Client: What is the target, and where does the antibody sit on it?

Consultant: It is an EthD domain-containing protein from Sphingomonadaceae, possibly just one domain of it. The site is mainly a helix and the proline-containing loop that follows. All structures and outcomes here are computed, and none is measured.

Client: The target sequence is: MILALNGPTQGDAAEAAFNRWYDETHLPELRAVEGIVSARRFRTLHGNTPYPYFAAYEVETDDLDAFMKTMMTSMGPFPPEFDKANSGNIVAMEITPD

The starting antibody Fv is: VH: DVQLQESGPSLVKPSQTLSLTCSVTGDSITSDYWSWIRKFPGNRLEYMGYVTYLGSTYYNPSLKSRISITRDTSKNQYYLDLNSVTTEDTATYYCANDDLDYWGQGTLVTVSA VL: DIVLTQSPATLSVTPGNSVSLSCRASQSIILALHWYQQKSHESPRLLIKYADDLESGIPSRFSGSGSGTDFTLSINSVETEDFGMYFCQQDFAYPLTFGGGTKLEIK

How do they meet?

Consultant: I number each chain sequentially, marking the antibody's heavy and light chains H: and L: and leaving target residues unprefixed. The light chain lies along the helix at D65, M68, K69, M72 and T73. The heavy chain covers the loop from P79 to A85, joined there by L:Y94.

Client: What does the opening round, L:D52G in CDR-L2, do?

Consultant: The predicted effect is neutral, so the starting design remains the current lead. The aspartate packs against K69 and forms a salt bridge with it, while glycine hardly reaches it. Neighbouring L:D53 also pairs with K69, which may make this charge dispensable.

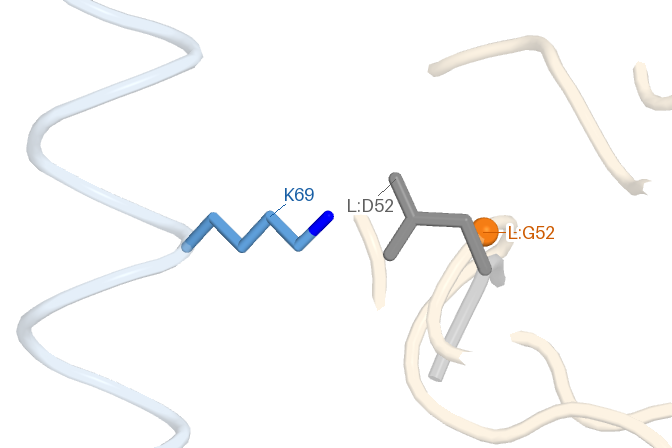
L:D52G beside K69, with the old side chain gray, the new one orange and target residues blue. Dashes in these pictures mark polar contacts in a single prediction; the text goes by what most predictions agree on, which may be fewer bonds.

Client: And L:Y50V, in the same loop?

Consultant: It scores above the starting design and becomes the current lead. Tyrosine rests on M72 and T73. Valine keeps those contacts and adds both packing and a backbone hydrogen bond with K69. A compact hydrophobic side chain probably lets the loop settle closer to the helix.

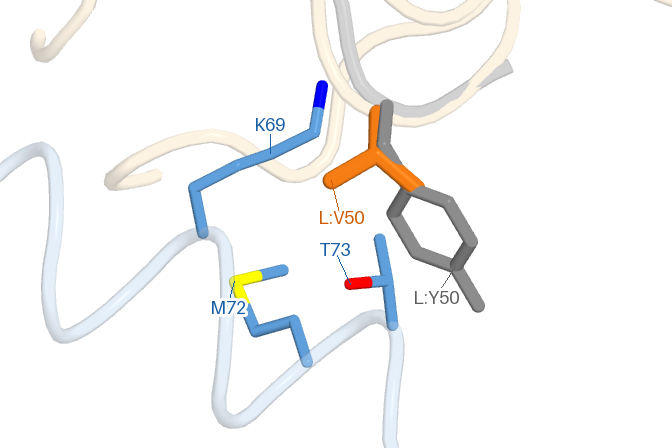
L:Y50V with K69, M72 and T73.

Client: What about H:Y33F in CDR-H1?

Consultant: Predicted affinity increases, and the mutation is carried forward. Tyrosine hydrogen-bonds to the backbone of P79 and F82 and packs against F78, P79, P80 and K84. Phenylalanine gives up the hydrogen bonds and the F78 contact, and H:D98 stops packing against K84. Those losses don't explain a gain, but a ring lying on prolines may do better without a hydroxyl that must shed water to bind.

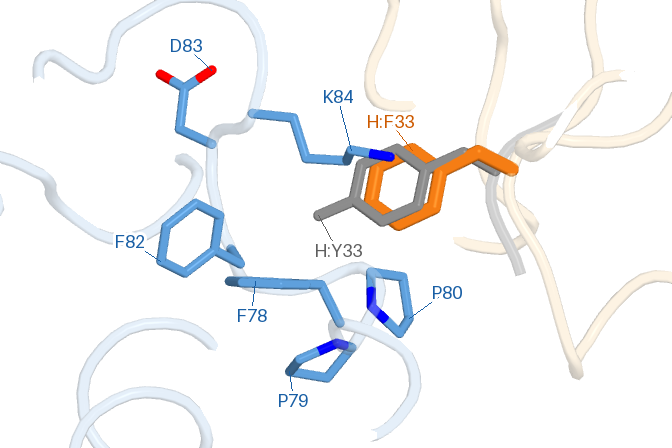
H:Y33F with the target loop, including P79, P80, F82 and K84.

Client: How does the same swap fare in CDR-L3, as L:Y94F?

Consultant: It comes out far behind in the prediction and is dropped. Tyrosine lies against K84 and A85, but with phenylalanine the complex has no reliable placement. The hydroxyl seems to matter, although the current lead shows no hydrogen bond from it to the target.

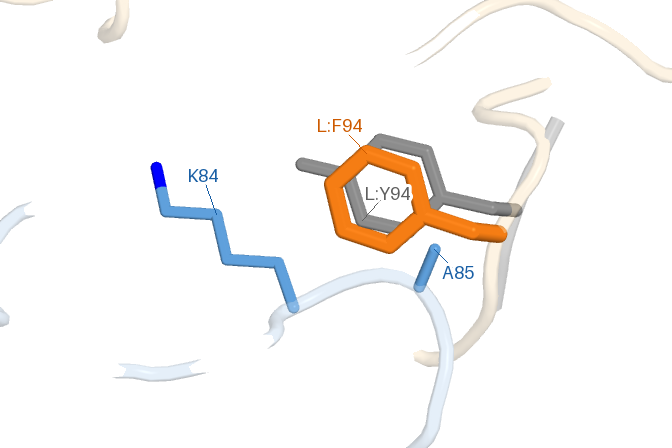
L:Y94F with K84 and A85.

Client: Suppose L:Y94K is combined with L:K49R in the framework?

Consultant: The pair is predicted to destabilize the complex greatly, so neither stays. L:K49 only grazes K69 beforehand, and afterwards the binding mode is too uncertain to assign contacts. Replacing the ring beside K84 with another positive charge could be repulsive, but the two mutations' effects can't be separated.

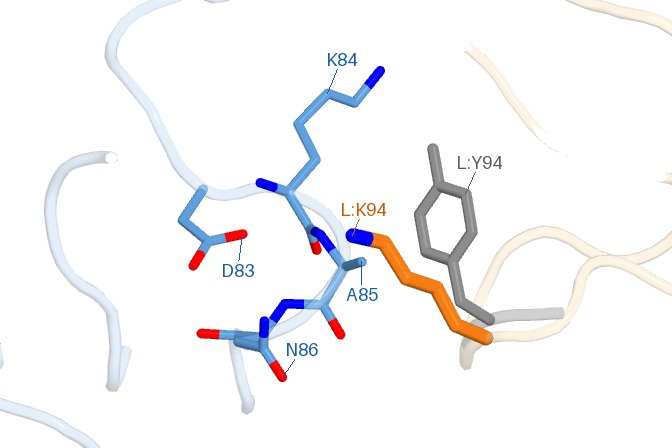
L:Y94K laid onto the earlier design's pose, near D83, K84, A85 and N86.

Client: What happens with H:S56A in CDR-H2?

Consultant: It scores level with the current lead and isn't adopted. Alanine touches T9 just as serine does, and H:D98 regains its packing against K84. The serine hydroxyl appears to add little here.

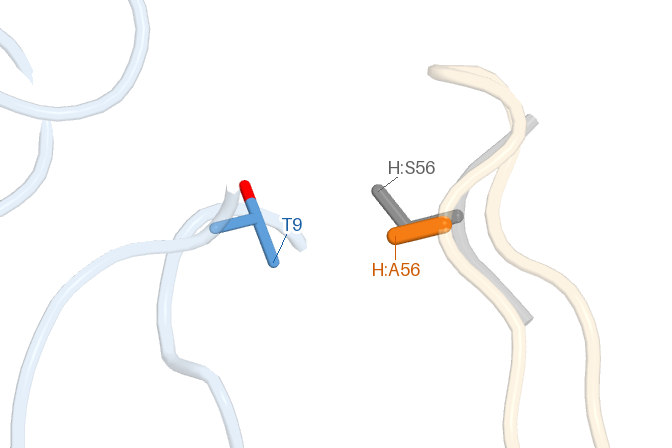
H:S56A beside T9.

Client: And an aliphatic side chain, L:Y94I?

Consultant: Predicted affinity decreases sharply, so tyrosine stays. Isoleucine reaches A85 but not K84, and H:Y50 also loses its packing on A85. A shorter, branched group apparently can't replace the ring along the lysine.

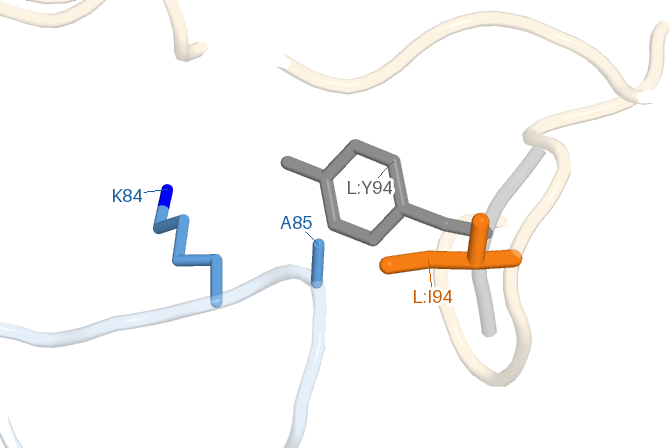
L:Y94I with K84 and A85.

Client: What do H:D32M in CDR-H1 and L:F92L in CDR-L3 do together?

Consultant: They come out ahead in the prediction, and both join the current lead. Neither aspartate nor methionine at H:32 contacts the target consistently. L:F92 doesn't either, and leucine only brushes N89. The contacts don't account for the gain, and neither mutation can be credited alone.

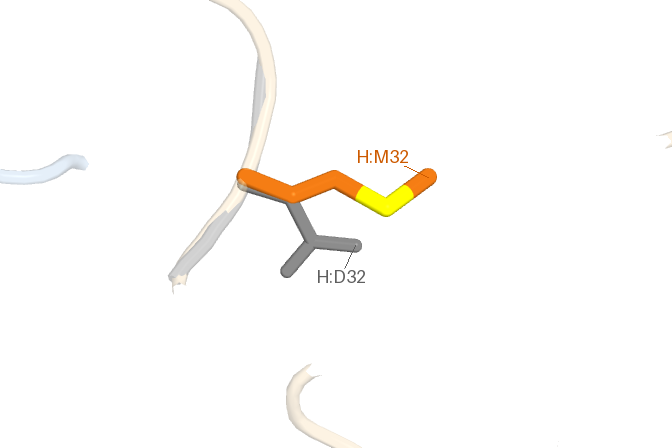
H:D32M, with no target residue close enough to be drawn.

Client: How about H:L54G in CDR-H2 with L:D53Q in CDR-L2?

Consultant: The predicted effect is negative, and both are discarded. Leucine covers P80 and E81, whereas glycine scarcely meets P80. Glutamine gives up the aspartate's salt bridge and packing with K69, just skimming K69 and T73. L:D52 gains packing on K69, but L:V50 loses its hold on that lysine and L:I30 leaves M68. Both halves of the interface loosen, so either mutation could be responsible.

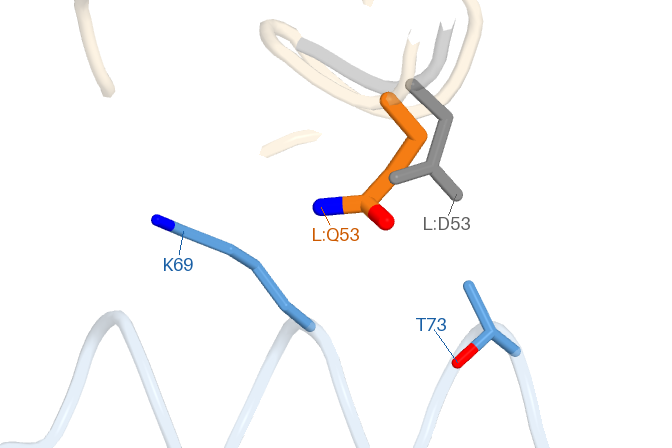
L:D53Q with K69 and T73.

Client: What about H:T52V, also in CDR-H2?

Consultant: It scores far below the current lead and is set aside. Threonine and valine are similar in shape and both pack against P80, so the contacts offer no explanation. The threonine hydroxyl may help hold the antibody's own loop in shape.

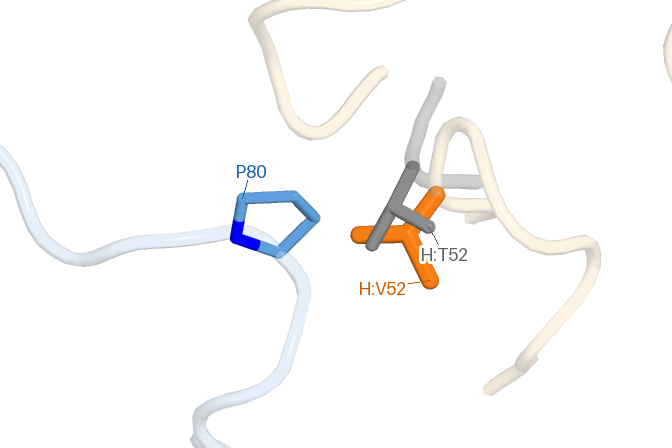
H:T52V against P80.

Client: And H:Y50F, nearby?

Consultant: This comes out behind in the prediction, so it isn't kept. Tyrosine packs against K84 and A85 and hydrogen-bonds to the A85 backbone. Phenylalanine can't make that bond and retains only a faint touch on K84. H:L54 also loses E81 and H:S56 loses T9, suggesting that the hydroxyl anchors the whole of CDR-H2.

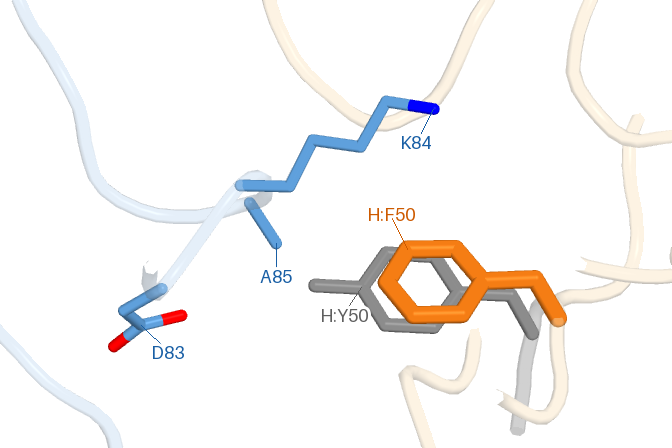
H:Y50F with D83, K84 and A85.

Client: What if H:F33H is paired with the reversion L:V50Y?

Consultant: Predicted affinity decreases steeply, and the current lead is unchanged. Phenylalanine here spans F78, P79, P80 and K84, while histidine holds only P80, through packing and a backbone hydrogen bond. Tyrosine at L:50 keeps M72 but loses K69 and T73. H:D99 gains a salt bridge to K84, yet H:T52, H:L54 and H:S56 lose contacts. The reversion undoes an earlier gain and the smaller, polar histidine may suit the prolines poorly, though their shares are unknown.

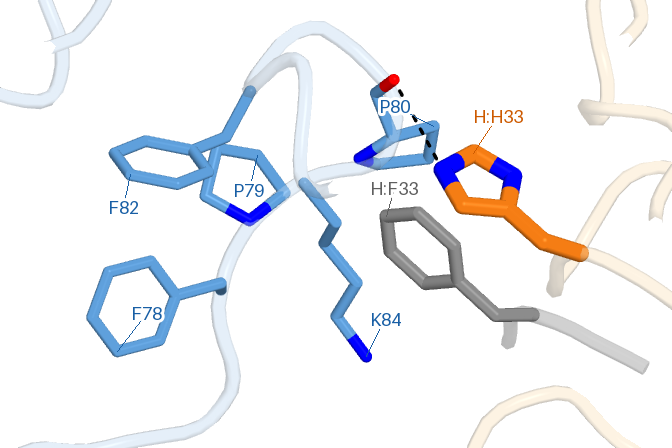
H:F33H with F78, P79, P80, F82 and K84.

Client: What does L:Y94F do now that H:M32 and L:L92 are present?

Consultant: Again it is predicted to destabilize the complex severely and is rejected. Tyrosine's packing on K84 and A85 gives way to an unresolved binding mode. With isoleucine also faring badly, this position seems to need both ring and hydroxyl.

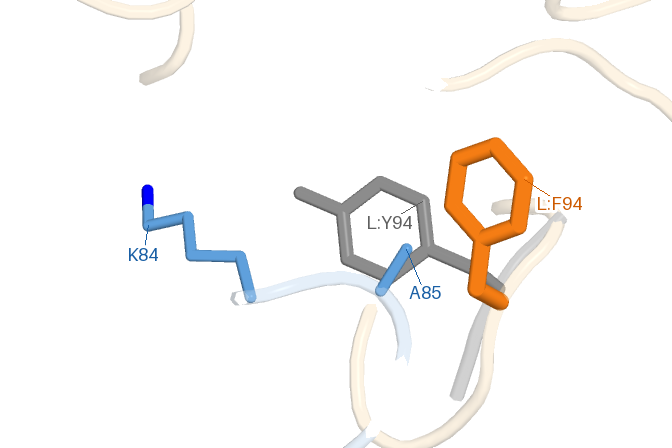
L:Y94F laid onto the earlier design's pose, beside K84 and A85.

Client: How does L:L31F in CDR-L1 fare?

Consultant: It scores below the current lead, so leucine stays. Phenylalanine keeps leucine's contacts with M68, K69 and M72 and extends to D65, while L:I30 picks up M72. However, framework residue L:S67 loses its hydrogen bond to D65. The larger ring may crowd that aspartate and displace its polar partner.

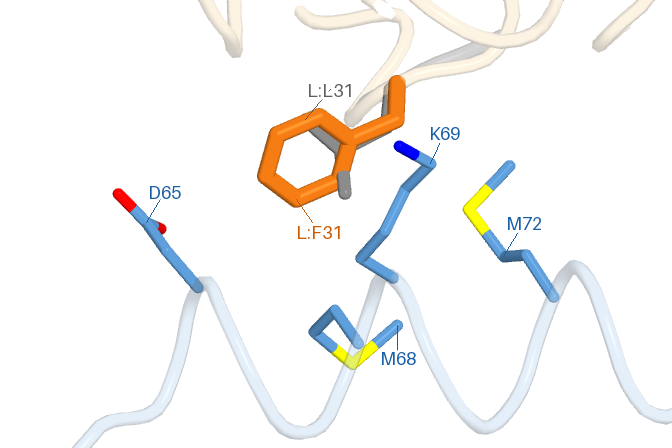
L:L31F with D65, M68, K69 and M72.

Client: And a small polar residue in CDR-H2, H:Y50N?

Consultant: Its predicted effect is negative, and it isn't retained. Asparagine makes no lasting target contact, apparently being too short to reach K84 and A85 as tyrosine does. The interface shifts: L:D91 and L:Y94 gain backbone hydrogen bonds with K84, and L:I30 meets N89. Meanwhile H:F33 loses P79 and K84, and H:L54 loses E81.

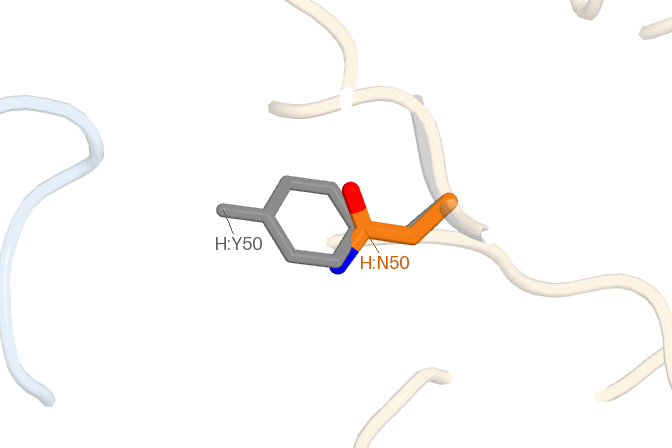
H:Y50N, with the old binder laid onto the new pose and no target residue close enough to be drawn.

Client: What about H:D98Y in CDR-H3?

Consultant: It falls far behind in the prediction and is dropped. The aspartate forms a salt bridge with K84, and with tyrosine no dependable pose emerges. Removing the lysine's charge partner while adding bulk is the likely cause.

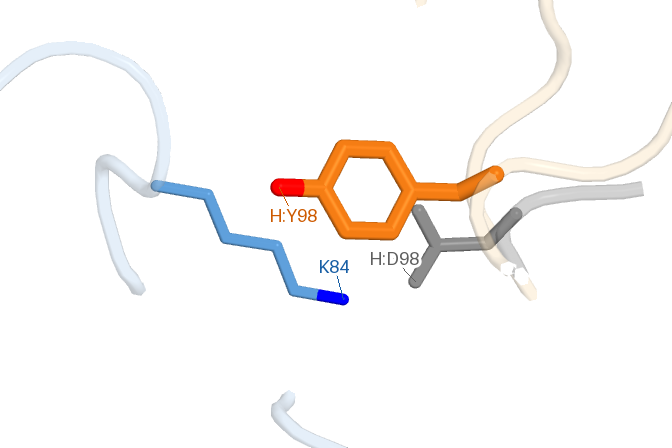
H:D98Y beside K84.

Client: And the reversion H:F33Y together with H:L54S?

Consultant: Predicted affinity decreases, so neither is taken up. Tyrosine restores the hydrogen bonds to the P79 and F82 backbone and keeps P79, P80 and K84, but loses F78. Serine barely reaches P80 and gives up leucine's contact with E81. This fits the earlier preference for phenylalanine, though the lost leucine packing may contribute too.

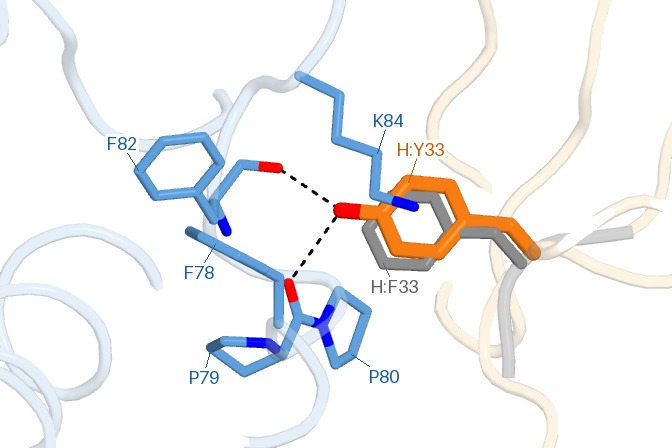
H:F33Y with F78, P79, P80, F82 and K84.

Client: What does H:Y58F in CDR-H2 change?

Consultant: It scores about the same as the current lead, which is retained. Either ring packs against A85, so this hydroxyl appears unnecessary.

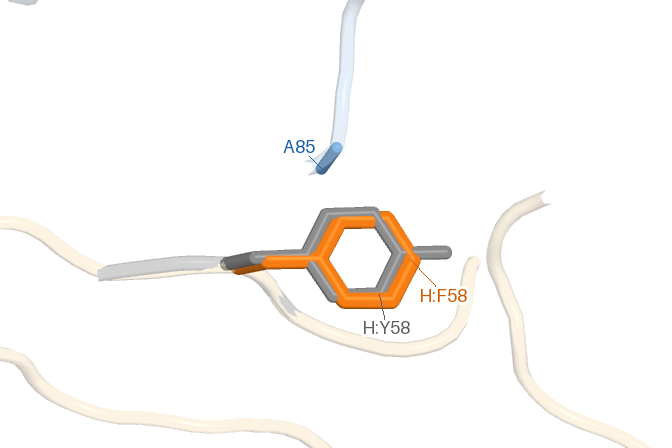
H:Y58F against A85.

Client: Which design is best overall?

Consultant: The one carrying L:Y50V, H:Y33F, H:D32M and L:F92L. It scores far above the starting design, and its interface is predicted with confidence.

Its sequence is: VH: DVQLQESGPSLVKPSQTLSLTCSVTGDSITSMFWSWIRKFPGNRLEYMGYVTYLGSTYYNPSLKSRISITRDTSKNQYYLDLNSVTTEDTATYYCANDDLDYWGQGTLVTVSA VL: DIVLTQSPATLSVTPGNSVSLSCRASQSIILALHWYQQKSHESPRLLIKVADDLESGIPSRFSGSGSGTDFTLSINSVETEDFGMYFCQQDLAYPLTFGGGTKLEIK

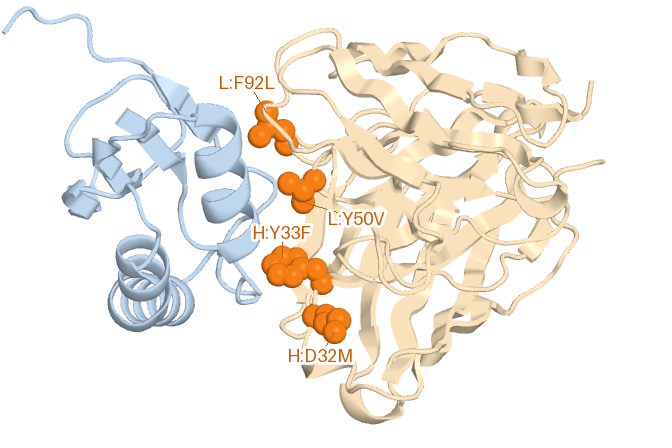
The final complex, with the target pale blue, the binder pale orange and side chains that differ from the start as orange spheres.

Client: So what does this target want from a binder?

Consultant: Around K84 and A85, the predictions favor an acidic partner at H:98 and tyrosines at H:50 and L:94. Over the F78 to P80 stretch they favor phenylalanine at H:33, with threonine at H:52 beside P80. On the helix, they favor moderately sized aliphatic residues against M68, K69 and M72: leucine at L:31 and valine at L:50.

Leucine at H:54 and aspartate at L:53, facing K69, look worth keeping, as does the pair H:M32 and L:L92, though all of that evidence comes from combined mutations. The modelled complex tolerates glycine at L:52, alanine at H:56 and phenylalanine at H:58.

The predictions argue against large rings at L:31 and L:50, against trading the K84 salt bridge for bulk, and against treating all hydroxyls alike. Removing one helps at H:33, but is predicted to cost affinity at H:50, H:52 and L:94.